# Side-chain swaps in a minibinder against ribonuclease VapC

Target, bacterial ribonuclease VapC: MTIFVDTGAWYGVADTSDRHHAAASRFYLAEAAPGRFVTSDLVMAEAWTLIASHLGRPAAVRFWETLRDARIPVLPVEATDIEAAWHIAQGFPDQDFSFTDCTSFALMERLGVTEAFAFDRHFLVYRYGANRQRAFRRRPS

Starting minibinder: MKSFKEQLEEFEKEFEALAKDFNEEKYEKLTEKFYKLIEENPKEAKKHRGEIMKILFDMFEIKSEQ

The predicted pose of the binder on its target:
Amino acid sequence: MTIFVDTGAWYGVADTSDRHHAAASRFYLAEAAPGRFVTSDLVMAEAWTLIASHLGRPAAVRFWETLRDARIPVLPVEATDIEAAWHIAQGFPDQDFSFTDCTSFALMERLGVTEAFAFDRHFLVYRYGANRQRAFRRRPS
Amino acid sequence: MKSFKEQLEEFEKEFEALAKDFNEEKYEKLTEKFYKLIEENPKEAKKHRGEIMKILFDMFEIKSEQ
Repeated sequence: MTIFVDTGAWYGVADTSDRHHAAASRFYLAEAAPGRFVTSDLVMAEAWTLIASHLGRPAAVRFWETLRDARIPVLPVEATDIEAAWHIAQGFPDQDFSFTDCTSFALMERLGVTEAFAFDRHFLVYRYGANRQRAFRRRPS
Repeated sequence: MKSFKEQLEEFEKEFEALAKDFNEEKYEKLTEKFYKLIEENPKEAKKHRGEIMKILFDMFEIKSEQ
């Protein structure tokens, strides 16, 4: 039920000129409900920085206000998530997962969140669980 | 004669009115006009991307409250 929101999804919703805007805004409006979306403090920092850089600081502040007003949880990345993220990165040496991607994967696994609102192919490539048979569901499909 | 910026300010006011007295048909028509303004004025839209984003998030918030 709960969907983890990635940086590319936040930015796709925020920027009408983004190639993913139509899909991102439609999905956001269709699925926005209490308790549906979560994100992480690292994703929030990354999204805020991108929005500020490309759209201006007032837009980044508006994004911040939206998270507060909608009561979308901004989950802390814990030390144990960072340790797990290290092992994720070492396990996929041929992938260019970002630090944030690795922490998002670790956080999602710890909390049992299996769905991601994202556009990055890394959310399709990552595998976990016994024999690496489990995958996140990347939304929108 | 209205500038692109003045048109954005008008959209802000119209969405504020919809937030107080929501109407689905008016919301859909206003949203369509907003995106059309952006599509028809790509250079102005690029200059005002921040203001556009703020209005966009106001639009989403209004809809989510219904």

All structures and binding outcomes below were predicted by a model, and experiments might show something different.

## The second helix and the end of the third

The first design swapped Tyr35 to Leu in the binder's second helix, where the tyrosine had packed against target His21 and hydrogen-bonded to it. The modelled interface improved greatly, and the swap was carried forward. The binder shifted, placing Leu35 against target Ser25, Arg26 and Leu29, while binder Glu32 gained a salt bridge to target Arg26. The smaller nonpolar side chain probably let the helix settle more favorably on this surface.

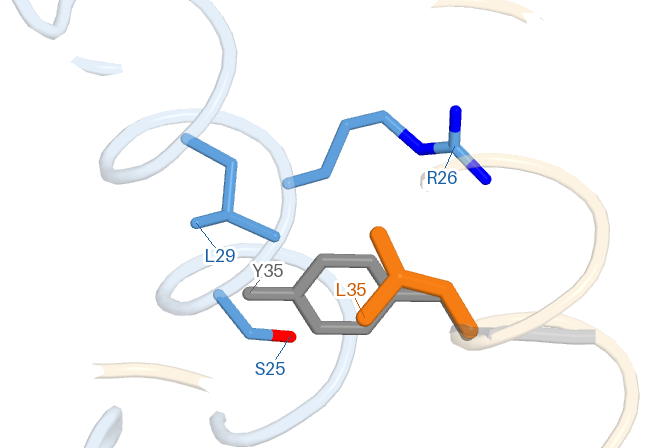
Tyr35 (gray) to Leu (orange) beside target Ser25, Arg26 and Leu29 (blue), with the old binder laid onto the new pose. These views use one predicted model apiece and draw its polar contacts as dashes; some don't hold up in repeat predictions, and the text doesn't count them.

Next came Phe60 to Tyr in the binder's third helix, whose ring lay among target Tyr28, Ala32, Phe37, Ala70 and Ile72. The prediction was level with the best design so far, and Phe60 stayed. Tyrosine touched the same residues, suggesting that this largely hydrophobic patch accepted a hydroxyl without profiting from it.

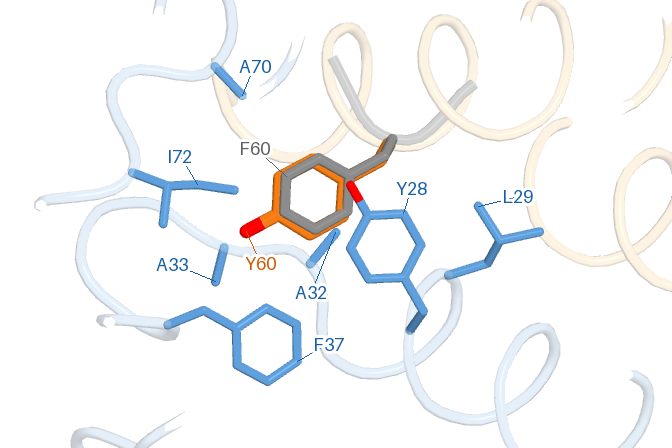
Phe60 to Tyr among target Tyr28, Phe37, Ala70 and Ile72.

Another design combined Phe34 to Tyr with Ser64 to Val. Binder Phe34 had no stable target contact, and Ser64 only grazed target Ala32, Ala33, Pro34 and Ala70. Predicted binding hardly changed, so neither swap was kept. Tyr34 found no steady partner, while Val64 packed against target Ala32, Ala33 and Pro34, an added contact that apparently counted for little.

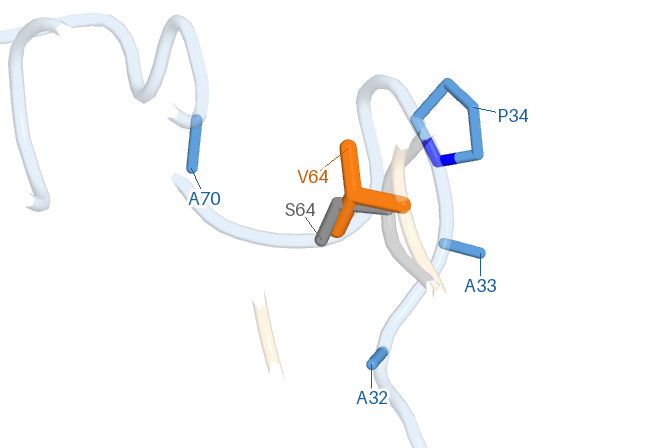
Ser64 to Val near target Ala32, Ala33, Pro34 and Ala70.

## Around target Ser25 and Leu29

Thr31 to Ala was paired with Leu56 to Gln. Binder Thr31 had rested on target Leu29, and Leu56, in the third helix, on both Ser25 and Leu29. This design came out far behind in the prediction. Ala31 scarcely reached target Leu29, and Gln56 hydrogen-bonded to target Ser25 and the Val13 backbone. These bonds may not have repaid the lost nonpolar packing, although either swap could have been responsible.

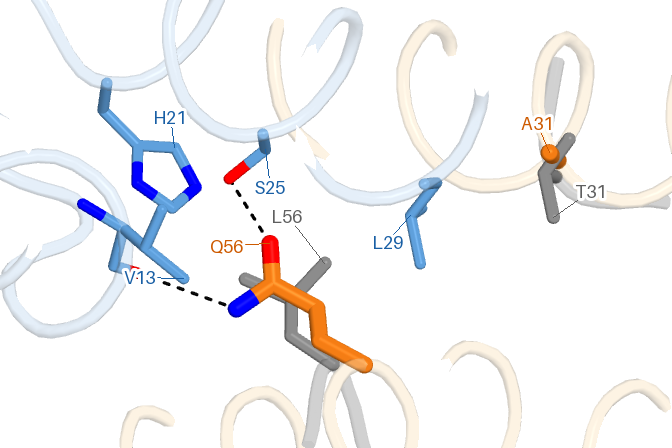
Leu56 to Gln and Thr31 to Ala beside target Val13, His21, Ser25 and Leu29.

Leu56 to Gln was then combined with Ile38 to Ala, at a binder position that had only brushed target Thr16 and His21. The result was a predicted loss. Ala38 had no stable contact, and Gln56 hydrogen-bonded to target His21, Ser25 and the Val13 backbone. Glutamine, shared with the previous design, was the likelier cause, but the contacts did not explain why this loss was smaller.

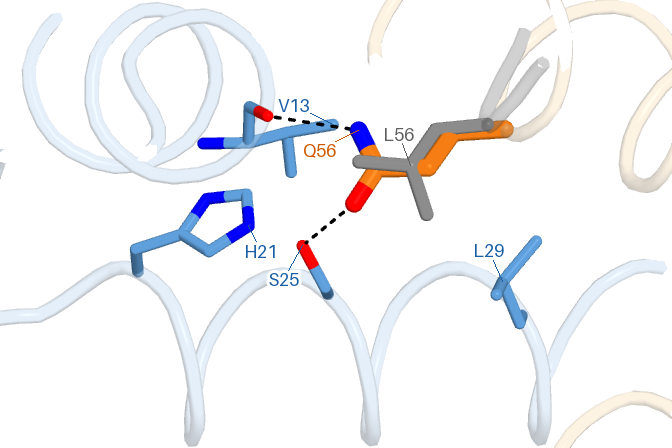
Leu56 to Gln with target Val13, His21, Ser25 and Leu29.

The swap of Tyr27 to Ala removed a second-helix ring that lightly touched target Leu29. By the model, this design was less likely to bind. Ala27 made no steady contact, and binder Lys63 lost a hydrogen bond to the target Ala30 backbone. The ring may have helped position the edge of the interface.

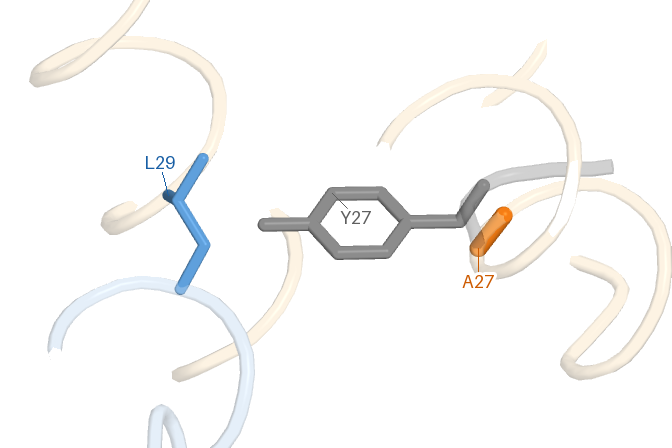
Tyr27 to Ala near target Leu29.

Leu56 to Trp and Glu61 to Leu were made together in the binder's third helix. Leu56 had lain against target Ser25 and Leu29, while Glu61 had formed a salt bridge with target Arg62 and a hydrogen bond with Thr66. The modelled interface deteriorated sharply. Trp56 added a hydrogen bond to target His21, and Leu61 touched target Ala70 and Asp69 but lost both polar links. Crowding by tryptophan, the missing links, or both could have accounted for this.

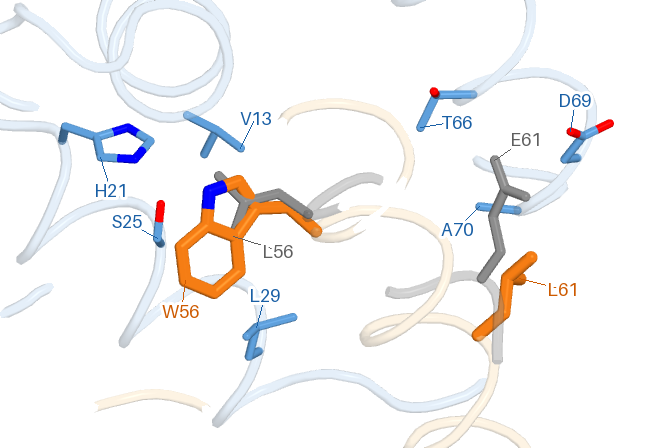
Leu56 to Trp and Glu61 to Leu with target His21, Ser25, Leu29, Thr66, Asp69 and Ala70.

## Facing target Ala22 and Arg26

One design joined Leu35 to Asp with Lys46 to Gln. Binder Leu35 had packed against target Ser25, Arg26 and Leu29, whereas Lys46 only skimmed target Thr16 and Ser17. A large predicted loss followed, and the model could not place the binder reliably. Putting a charge at a packed position, where it must shed water, was a plausible cause, though the swaps were not separated.

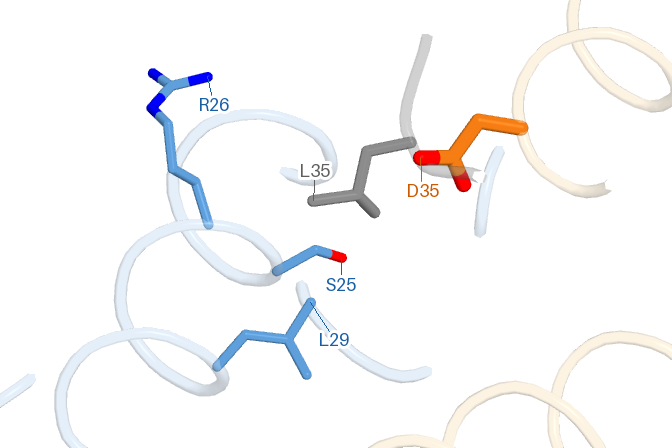
Leu35 to Asp beside target Ser25, Arg26 and Leu29.

Glu39 to Ala was tried alongside Ser64 to Val. Binder Glu39 had leaned on target Ala22, and Ser64 had lightly met the target loop around Ala33. The pair fell far behind in the prediction, leaving no dependable binding arrangement to inspect. Because Val64 had been tolerated in another pairing, suspicion fell on losing Glu39, whose charge may have complemented nearby target Arg26.

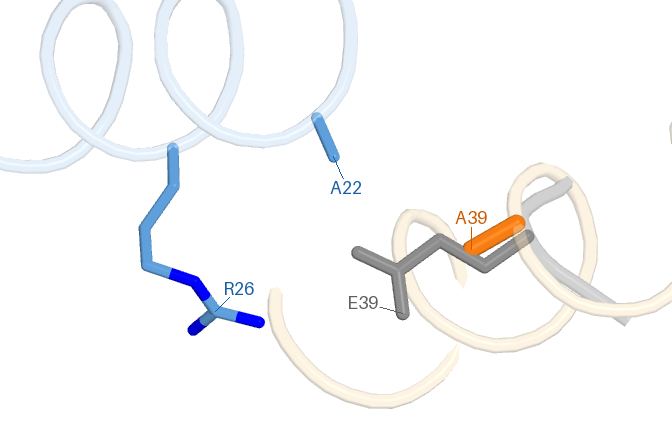
Glu39 to Ala near target Ala22 and Arg26, with the variant laid onto the earlier design's pose.

## Along the third helix

Leu37 to Ile and Gly50 to Val changed two binder positions, in the second and third helices respectively, that had no stable target contact. This brought a predicted gain, and both swaps entered the best design so far. Ile37 still had no steady partner, but Val50 reached target Ala59, and binder Lys54 gained contact with target Arg62. Valine probably filled space that glycine had left empty, although a contribution from Ile37 remained possible.

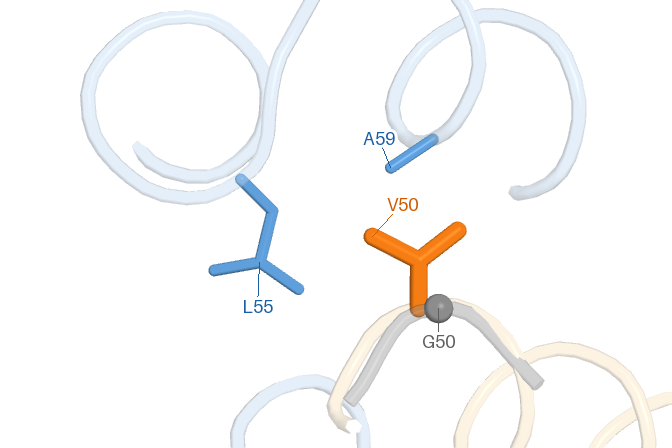
Gly50 to Val beside target Leu55 and Ala59.

The following design made the swaps Val50 to Gly and Phe60 to Tyr, at the binder residues touching target Ala59 and the patch around target Phe37. It came out behind in the prediction. Tyr60 kept the ring's contacts, whereas Gly50 no longer reached the target. Since Tyr60 had earlier been neutral, the missing valine was the likelier explanation.

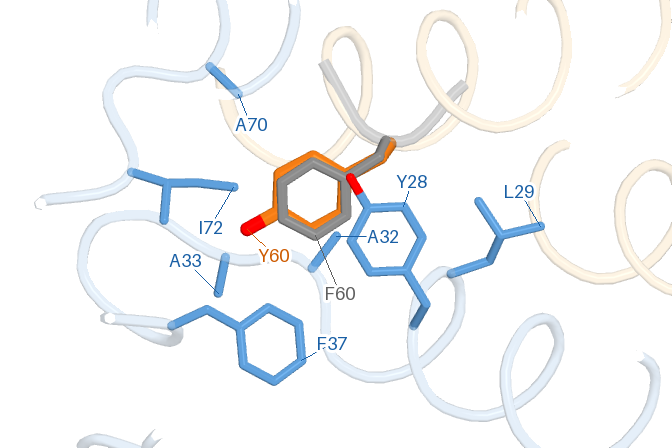
Phe60 to Tyr against target Tyr28, Ala32, Phe37 and Ile72.

Leu56 to Gln was next made alone, replacing a binder side chain that now packed against target Val13, Ser25 and Leu29. The model rated binding much less likely. Gln56 still touched target Val13 and Leu29 and hydrogen-bonded to Ser25 and the Val13 backbone. The swap was thus damaging by itself, probably because burying a polar amide cost more than its hydrogen bonds returned.

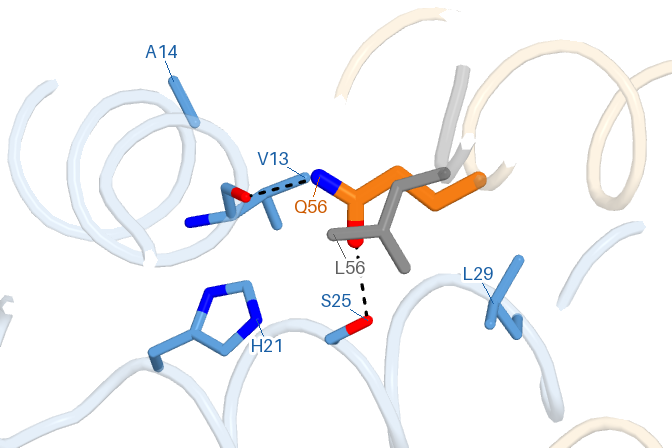
Leu56 to Gln among target Val13, Ala14, His21, Ser25 and Leu29.

## The target's His21 helix and Phe37 patch

Leu35 to Tyr restored the starting residue at a binder position then resting on target Arg26. The modelled interface deteriorated. Tyr35 packed against target Ser25 and Arg26 and hydrogen-bonded to their backbones, but binder Ala45 and Lys63 each lost an interaction elsewhere. As in the first design, the bulkier ring appeared to suit the overall fit less well than leucine.

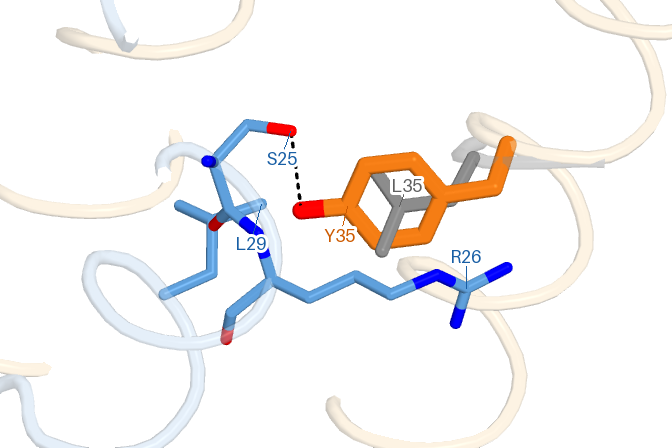
Leu35 to Tyr beside target Ser25, Arg26 and Leu29.

Phe60 to Tyr was then made alone in the Val50-containing binder, where the ring still lay in the patch around target Phe37. The prediction was essentially unchanged, as were the contacts, and Phe60 was retained. This pointed to the removal of Val50 as the cause of the loss when the two swaps had been combined.

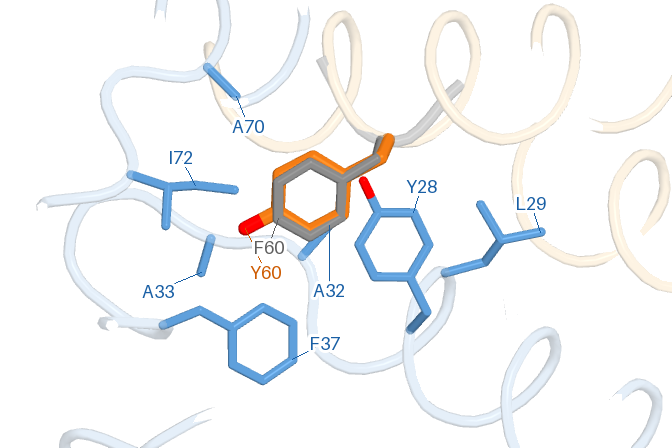
Phe60 to Tyr with target Tyr28, Phe37, Ala70 and Ile72.

Phe34 to Tyr, also made singly, altered a binder residue with no steady target partner. It finished about even in the prediction and was not kept. Tyr34 packed against target His21 and hydrogen-bonded to it, but binder Arg49 lost its salt bridge to target Asp15. Gains and losses may have cancelled.

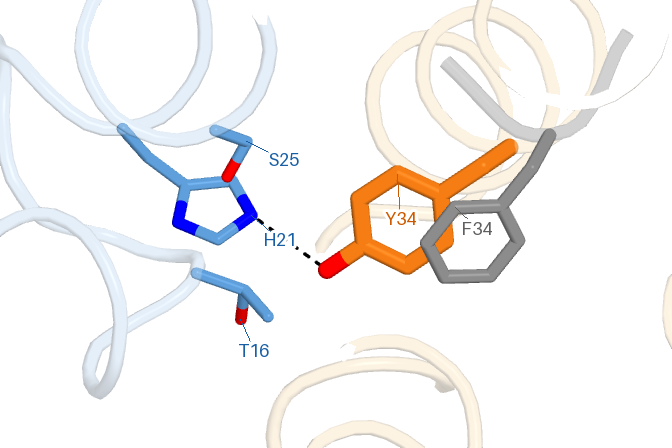
Phe34 to Tyr near target Thr16, His21 and Ser25.

Phe60 to Leu replaced the binder ring that touched target Tyr28, Ala32, Phe37, Ala70 and Ile72. The predicted loss was large. Leucine reached all the same residues, so the list of partners did not explain it. Given that tyrosine was tolerated, the patch probably favored the size and flat face of an aromatic ring.

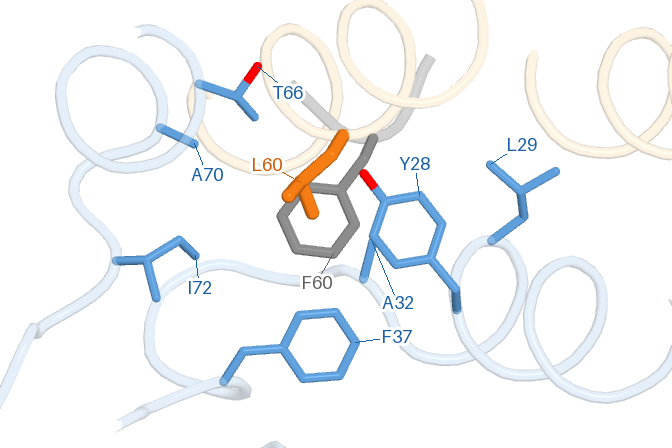
Phe60 to Leu among target Tyr28, Ala32, Phe37, Ala70 and Ile72.

## Around target Arg62 and Thr16

Glu39 to Arg was combined with Glu61 to Pro. Binder Glu39 now formed a salt bridge with target Arg26, and Glu61 held its links to target Arg62 and Thr66. By the model, the design was far less likely to bind. Arg39 put a positive charge near target Arg26, while Pro61 touched only target Asp69 and Ala70. Charge repulsion, lost polar links and proline's tendency to disrupt helices could each have contributed.

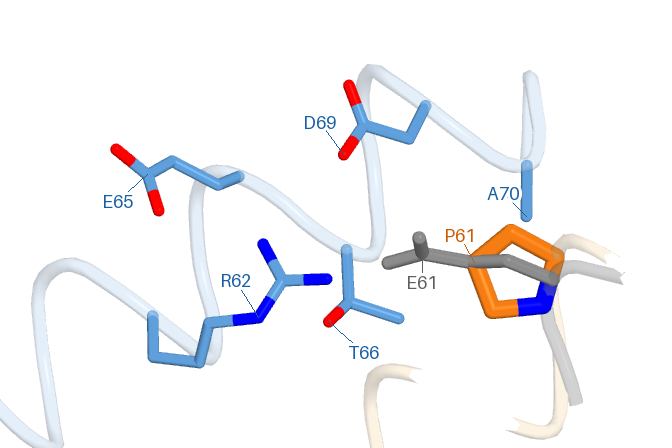
Glu61 to Pro beside target Arg62, Thr66, Asp69 and Ala70.

Ser3 to Thr accompanied Met53 to Ala. Binder Ser3 sat in a loop without stable target contact, while Met53, in the third helix, spanned target Ala14, Ala59 and Arg62. The modelled interface deteriorated markedly. Thr3 gained no contact, Ala53 reached only target Ala14, and binder Val50 and Glu61 lost contacts too. Removing the long methionine was the more plausible cause, as it probably left a gap.

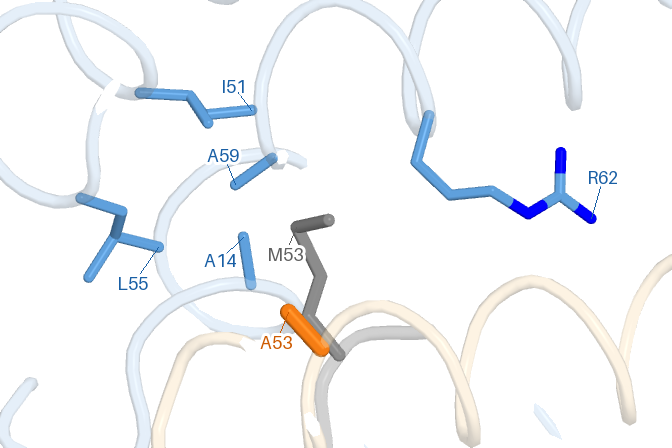
Met53 to Ala among target Ala14, Ile51, Leu55, Ala59 and Arg62.

Ala45 to Ser changed a third-helix residue that packed against target Thr16 and hydrogen-bonded to it through the backbone. Predicted binding stayed about the same, and Ala45 remained. Serine lost the packing but kept the hydrogen bond, suggesting that the backbone mattered more here than the choice between these small side chains.

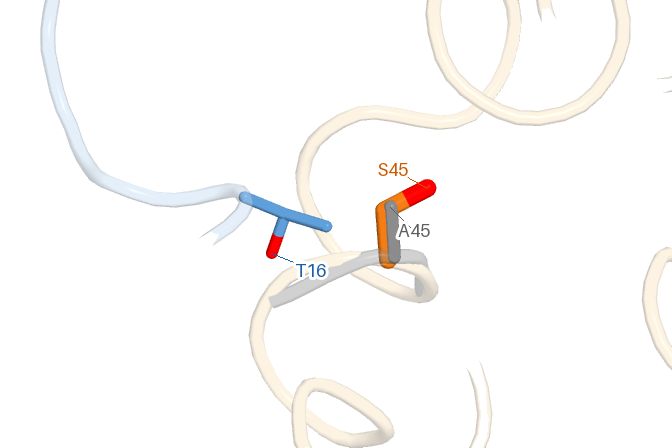
Ala45 to Ser beside target Thr16.

## The interface as a whole

The best design overall carried Tyr35 to Leu, Leu37 to Ile and Gly50 to Val, and it came out far ahead of the start, with a confidently predicted interface.

Final minibinder: MKSFKEQLEEFEKEFEALAKDFNEEKYEKLTEKFLKIIEENPKEAKKHRVEIMKILFDMFEIKSEQ

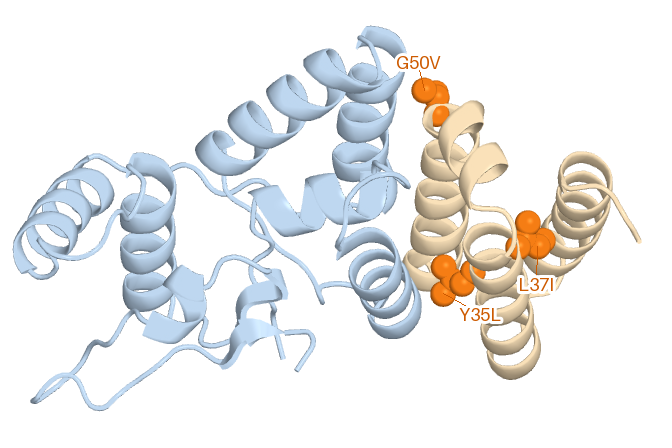
The final complex, with the target in pale blue, the binder in pale orange and side chains that differ from the start as orange spheres.

The predictions favored a binder whose third helix presented a nonpolar face: valine at 50 against target Ala59, a long methionine at 53 between target Ala14 and Arg62, leucine at 56 against target Val13 and Leu29, and phenylalanine or tyrosine at 60 in the patch around target Phe37. On the second helix, they preferred leucine to tyrosine at 35 and tyrosine to alanine at 27.

Complementary charges bordered this face in the model. Binder Glu32 and Glu39 paired with target Arg26, binder Asp58 and Glu61 with target Arg62, and binder Arg49 with target Asp15, although none of these pairings was tested alone.

The predictions argued most directly against glutamine at binder position 56 and leucine at 60. Combined swaps also cautioned against aspartate at 35, alanine at 53, tryptophan at 56, and giving up the glutamates at 39 and 61. Overall, the model favored well-fitted nonpolar side chains over extra hydrogen bonds on this surface.